A helical surface that sets hydrophobic side chains next to charged ones asks two things of a partner: it must cover the nonpolar patches, and it must do so without leaving polar groups buried and unpaired. The surface here belongs to an Hpt domain-containing protein from Ferrimonas, and the partner is a nanobody (VHH). All structures are models, and their consequences for binding are computed estimates that no experiment has checked.

Target: MAVILNETCIDNLAADAGEDLLGELITVFIDEMEHRQEQVREANVMGQYQELAHSIKGSALTFGADALAEIAKEIEHRSKDQDQEVTAKLPELELCLKQTREQYQNYLNKLP

Starting nanobody: EVQLVESGGGLVQAGGSLRLSCVASGIDIDDSLLAWYRQPPGNERDWVATIFALSTIYADSVKGRFTVSRDNAKNTLYLQMNSLEPEDTATYYCWDFRNAIWGQGTLVTVSS

Folding the sequences together gives this model.
């Protein structure tokens, strides 16, 4: 099952960025996911779902939010195919965005 | 295939300005975590600045002098460097955190 926070990916980010920068990067990621959650609530056409899902997927893969990336990937795919059942997936996306922000905030709070 | 190509380096006198470009292919820079790094001659690679979504973060040594921006239509990341000092002499690289890809670098030489 996909994890909410992939520690291997975070370790790689930390190695490349250093611990001081990592905290700022995670803060930016959390803020972006909050913004994306607001956009998801406002979206009501397939093109918006596709664009938002594409962006969320990219950011999630970068930060190791694998569960979020997996849901975003599915929504992007269904939206591109004009699959009307994608709207049933939006509550799951919103829940995963909330869970992801919470877990990354907990991780941020534990950084030295 | 993801590729990053830096350009715009050269010889400049202290107090001068340069604008570096990083042209990306294979990624969308508007939803990517990208950074500028620099490697002074004979030294380790140092972080300069990061751009992600609507946020930019700068190393203390360049704050107020350097500005990162992007042009999504050209898929290009920029580094505007003002008030250059001899200590800014380095090969400048752009970096994509998600794909772990460097560009080839562009040399900036600041003479006194």

Numbering runs sequentially along each chain, without antibody conventions. Each round makes one substitution in the nanobody and compares the result with the working design, the best so far.

Round 1 makes F52->M in CDR2, where phenylalanine lies against the target's V28, F29, E32, S59 and F63. The substitution is predicted to be strongly advantageous and enters the working design. Methionine keeps the nonpolar partners V28, F29 and F63 and gives up the polar ones. Nearby, binder L54 gains packing with target E32 and H35 and a backbone hydrogen bond to E32, while binder L33, A53 and S55 lose some packing. A flexible chain probably fits the hydrophobic patch more easily than a ring and lets the loop settle.

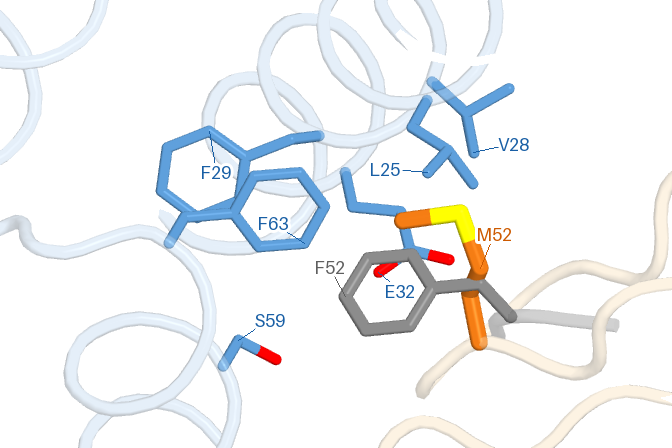
F52->M, with the old side chain gray, the new one orange, and target residues including V28, F29 and F63 blue. Each close-up shows one of several predicted models, with close polar atoms joined by dashes; some don't hold up in repeat predictions, and the text doesn't count them.

Round 2 tries I57->Y, also in CDR2, where isoleucine rests on target E24. The predicted effect is severely damaging, and isoleucine stays. No reliable binding arrangement emerges, so one can only suspect that the ring is too bulky.

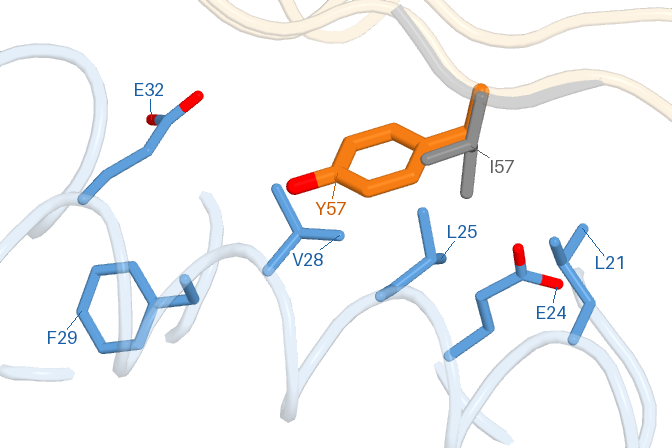
I57->Y, overlaid on the earlier design's pose, near target L21, E24, L25 and V28.

In round 3, R98->W replaces a CDR3 arginine that hydrogen-bonds to target T62 and the backbone of G58. This is predicted to be very damaging and is set aside. The complex cannot be modeled with confidence; a rigid indole may be unable to match arginine's reach and hydrogen bonding.

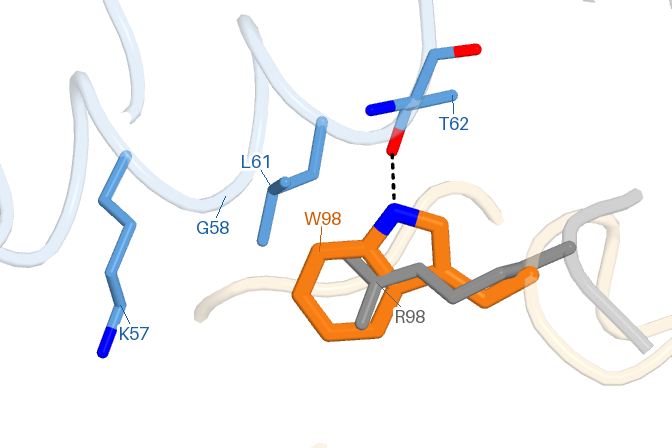
R98->W beside target K57, G58, L61 and T62.

Round 4 tests I57->H at the contact with target E24. Histidine is predicted to be highly damaging and is dropped. As with tyrosine, the nanobody's placement is uncertain, suggesting that even a smaller polar ring suits this position poorly.

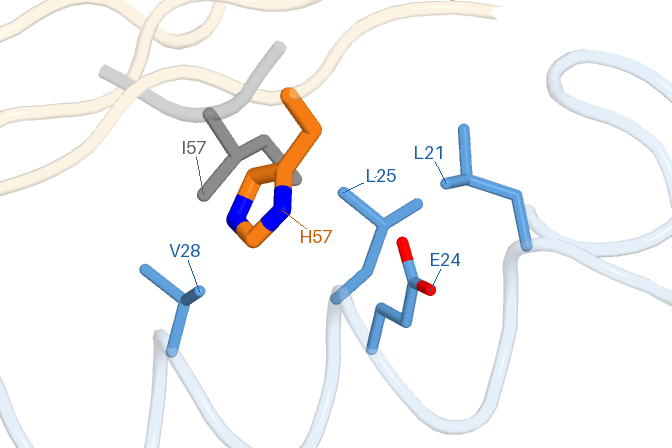
I57->H among target L21, E24, L25 and V28.

Round 5, I57->V, shortens the same E24-facing side chain by one carbon. The change is predicted to be strongly damaging, so I57 remains. Valine still touches E24, but binder R98 loses its hydrogen bond to the target's G58 backbone. The local contacts do not explain so large a penalty.

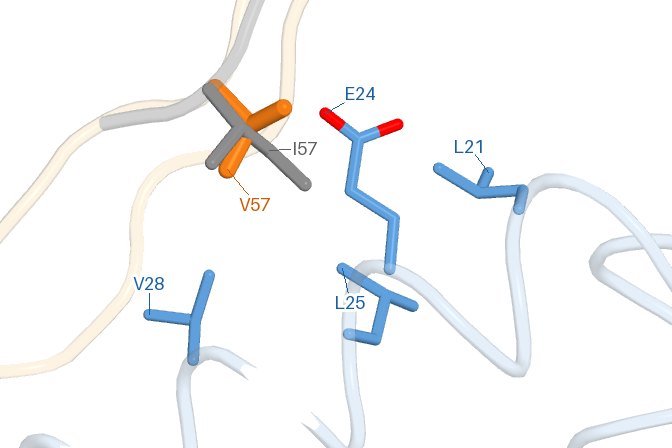
I57->V with target L21, E24, L25 and V28.

Round 6 moves to CDR1 with L33->I, where leucine lies on target T62 and F63. This substitution is predicted to be advantageous and is carried forward. Isoleucine keeps these partners and adds S59. Binder D30 gains a hydrogen bond to target H54, binder D31 meets G58, and R98 packs against T62, although R98 loses its bond to G58 and binder F97 leaves target D16. Branching nearer the backbone may seat CDR1 more closely on the helix.

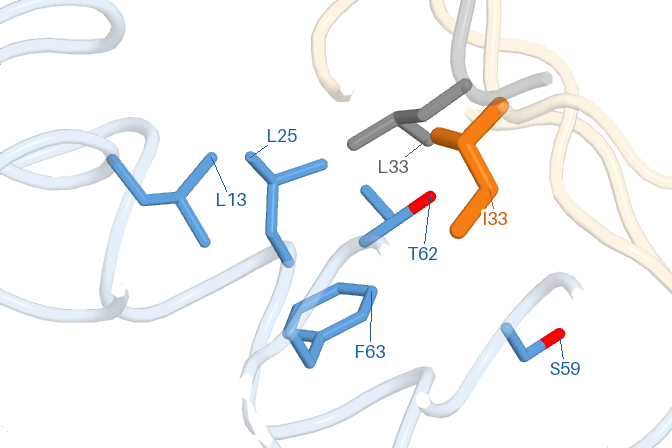
L33->I near target S59, T62 and F63.

Round 7 makes the same isomer swap in CDR2, L54->I. Leucine here packs against target E32 and R36 and bonds to E32 through its backbone. The swap is predicted to be tolerated, with no clear gain, and L54 is retained. Isoleucine reproduces these contacts, though binder S55 loses a hydrogen bond to E32. Either isomer seems able to cover the carbon portions of the charged side chains.

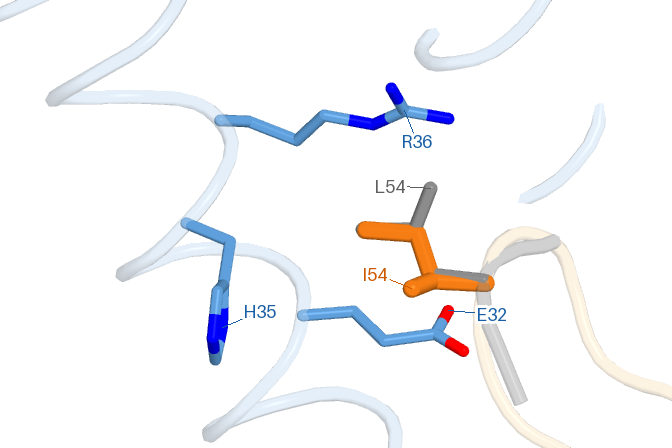
L54->I beside target E32, H35 and R36.

Round 8 brings I57->L to the position resting on target E24. Leucine is predicted to be tolerated, but without an advantage it is not adopted. It extends the contact to target L25 and V28, while binder S55 loses a bond to E32. The extra packing and the lost bond may offset each other.

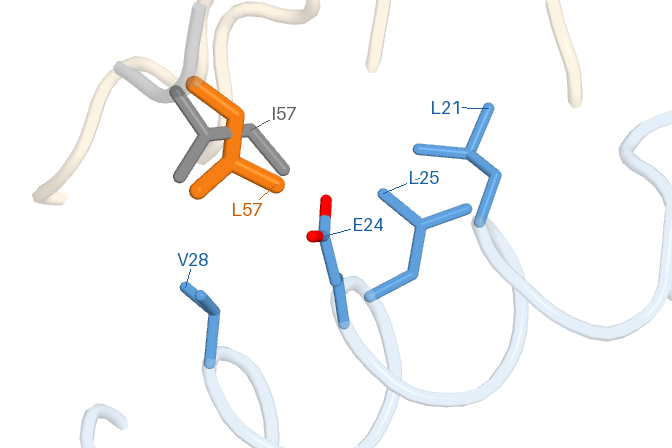
I57->L among target L21, E24, L25 and V28.

In round 9, S55->Q lengthens a CDR2 serine that hydrogen-bonds to target E32 through both side chain and backbone. The prediction is essentially neutral, and serine stays. Glutamine keeps the backbone bond, touches target V28 and bonds to the target's D31, apparently trading one acidic partner for another.

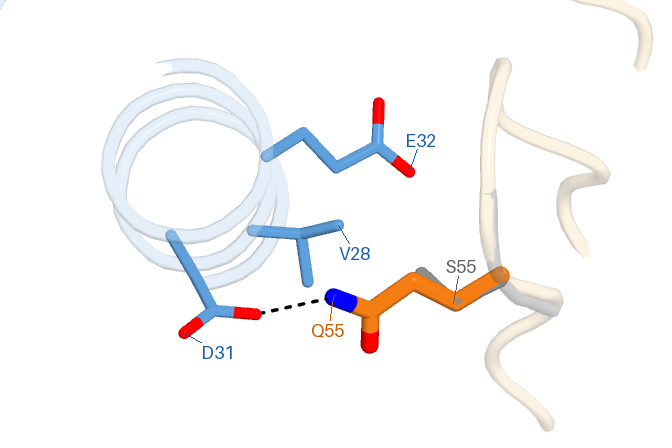
S55->Q near target V28, D31 and E32.

Round 10 tests R98->Q, with the arginine now lying along target L61 and T62. It is predicted to be damaging and is not kept. Glutamine only grazes G58, L61 and T62, and binder D31 loses contact with G58. The shorter chain probably cannot supply arginine's packing surface.

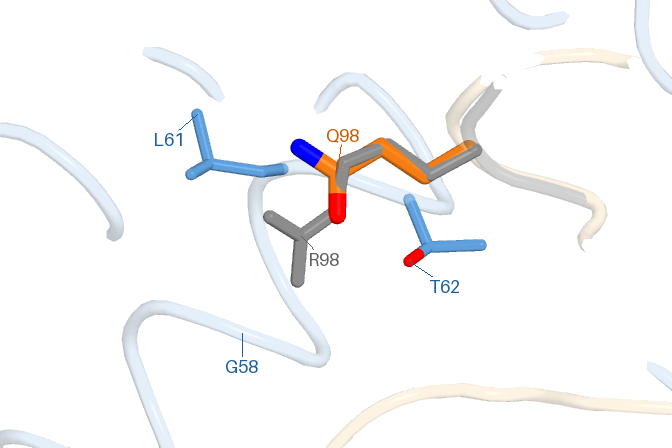
R98->Q beside target G58, L61 and T62.

Round 11 repeats I57->V, now with I33 in place and I57 still against target E24. Valine is predicted to be damaging, less severely than before, and is discarded. It again keeps the E24 contact while binder R98 loses an interaction, this time its packing on T62. The recurrence suggests that a shorter residue here subtly shifts the whole nanobody.

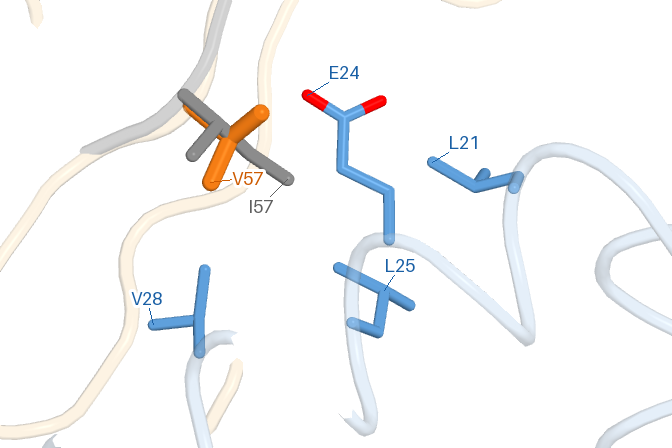
I57->V in the I33 background, with target L21, E24, L25 and V28.

Round 12, L54->Q, puts an amide where leucine covers target E32 and R36. The predicted result is severely damaging, and leucine is kept. The model gives no trustworthy pose. Since isoleucine is tolerated, this position plausibly needs nonpolar bulk despite its charged neighbors.

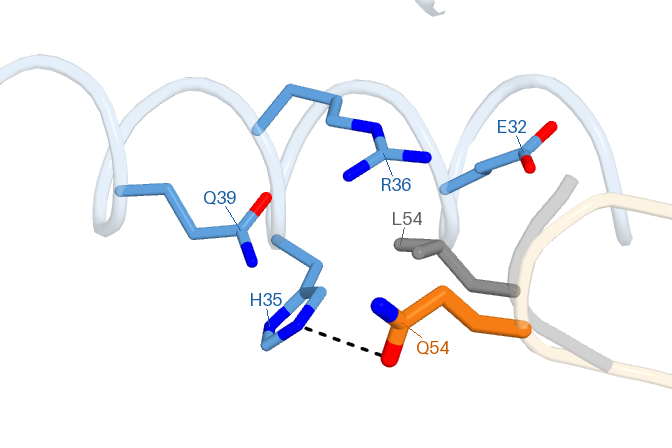
L54->Q near target E32, H35, R36 and Q39.

Round 13 makes A100->R in CDR3, where alanine only brushes target D16. Arginine is predicted to be advantageous and joins the working design. It forms a salt bridge with D16 and packs against target N12. The likely benefit is a long, positive side chain reaching a carboxylate that alanine cannot pair with.

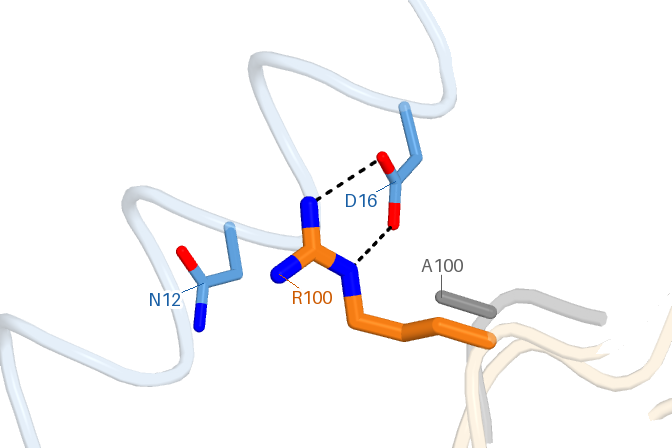
A100->R with target N12 and D16.

Round 14 tries I33->R, where isoleucine contacts target S59, T62 and F63. This is predicted to be damaging, so I33 stands. Arginine retains T62 and hydrogen-bonds to S59 and the backbone of the target's S55, but leaves F63. Binder D31 loses G58, M52 loses F29, and L54 loses its backbone bond to E32. Added packing by binder L54 and F97 and the new polar bonds apparently cannot repay the disturbed hydrophobic center.

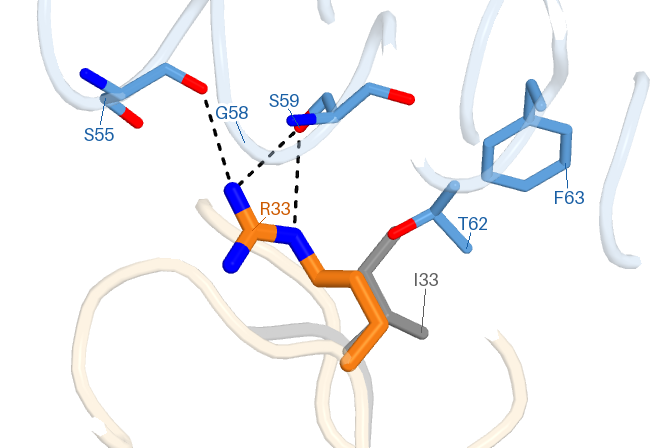
I33->R among target S55, G58, S59, T62 and F63.

Round 15 revisits S55->Q with R100 present and serine still bonded to target E32. The substitution is predicted to be tolerated, with no real change, and is left out. Glutamine again touches target V28, bonds to target D31 and preserves the backbone link to E32, so either polar residue seems adequate.

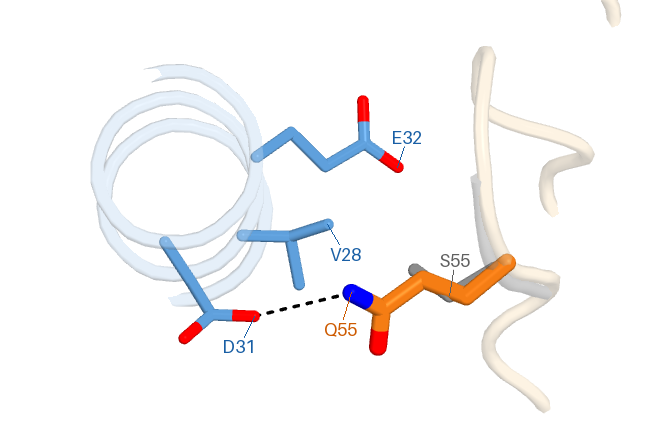
S55->Q in the R100 background, near target V28, D31 and E32.

In round 16, F97->R replaces a CDR3 ring that sits on target L13 and L25. The exchange is predicted to be damaging, and phenylalanine remains. Arginine still touches these leucines and adds T62, while binder L54 gains target H35. Placing a charge against nonpolar residues probably costs more in lost hydration than the extra contact returns.

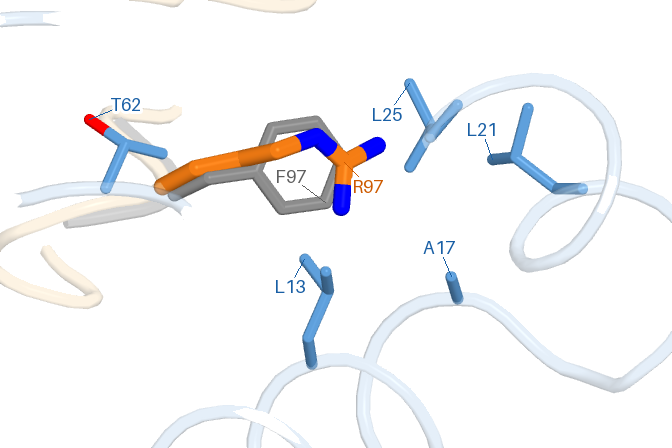
F97->R among target L13, A17, L21, L25 and T62.

Round 17 tests I57->N at the contact with target E24. Asparagine is predicted to be strongly damaging and is not adopted. It loses E24 and scarcely reaches V28. Binder M52 now touches E32, but the backbones of binder A53 and S55 lose their bonds to it, and binder D31 leaves G58. A short polar residue seems unable to hold CDR2 in place.

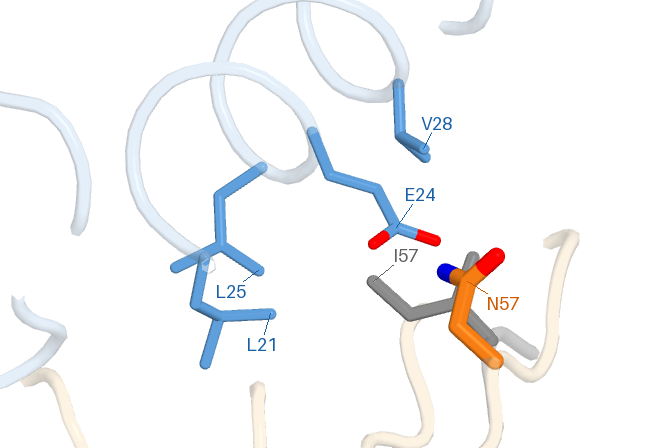
I57->N near target L21, E24, L25 and V28.

The best design overall carries F52->M + L33->I + A100->R. Its interface is modeled with confidence, and it is predicted to bind far better than the starting nanobody.

Final nanobody: EVQLVESGGGLVQAGGSLRLSCVASGIDIDDSILAWYRQPPGNERDWVATIMALSTIYADSVKGRFTVSRDNAKNTLYLQMNSLEPEDTATYYCWDFRNRIWGQGTLVTVSS

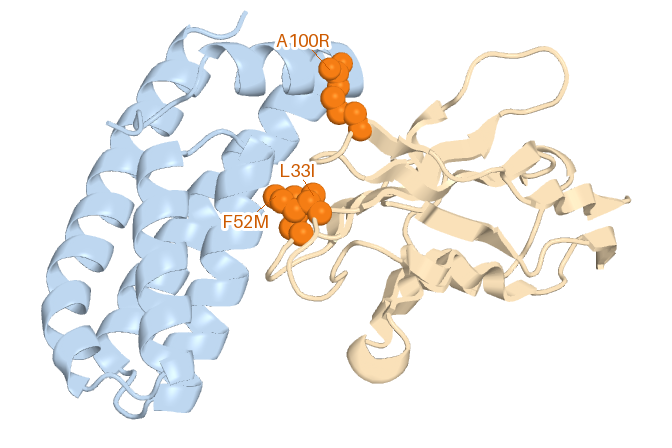
The final complex, with the target pale blue, the nanobody pale orange and the side chains that differ from the start as orange spheres.

The predictions favor nonpolar cover for this target's hydrophobic center: flexible M52 on V28, F29 and F63, branched I33 on S59, T62 and F63, and aromatic F97 on L13 and L25. Binder W47 and T50, never varied here, extend that cover over L21 and L25. Even beside charged target residues, they favor aliphatic side chains, with leucine or isoleucine at binder positions 54 and 57.

Around this center, the favored design pairs polar groups precisely. The backbone of binder residues 53 to 55 bonds to target E32, with serine or glutamine acceptable at 55, and binder D28 bonds to target H54. R100 pairs with target D16, and R98 lays its long chain along L61 and T62. The predictions argue against arginine at 33 or 97, glutamine at 54, tryptophan or glutamine at 98, and rings or shorter side chains at 57. They favor added charge where an opposite charge awaits it, and well-fitted nonpolar packing across the middle of the site.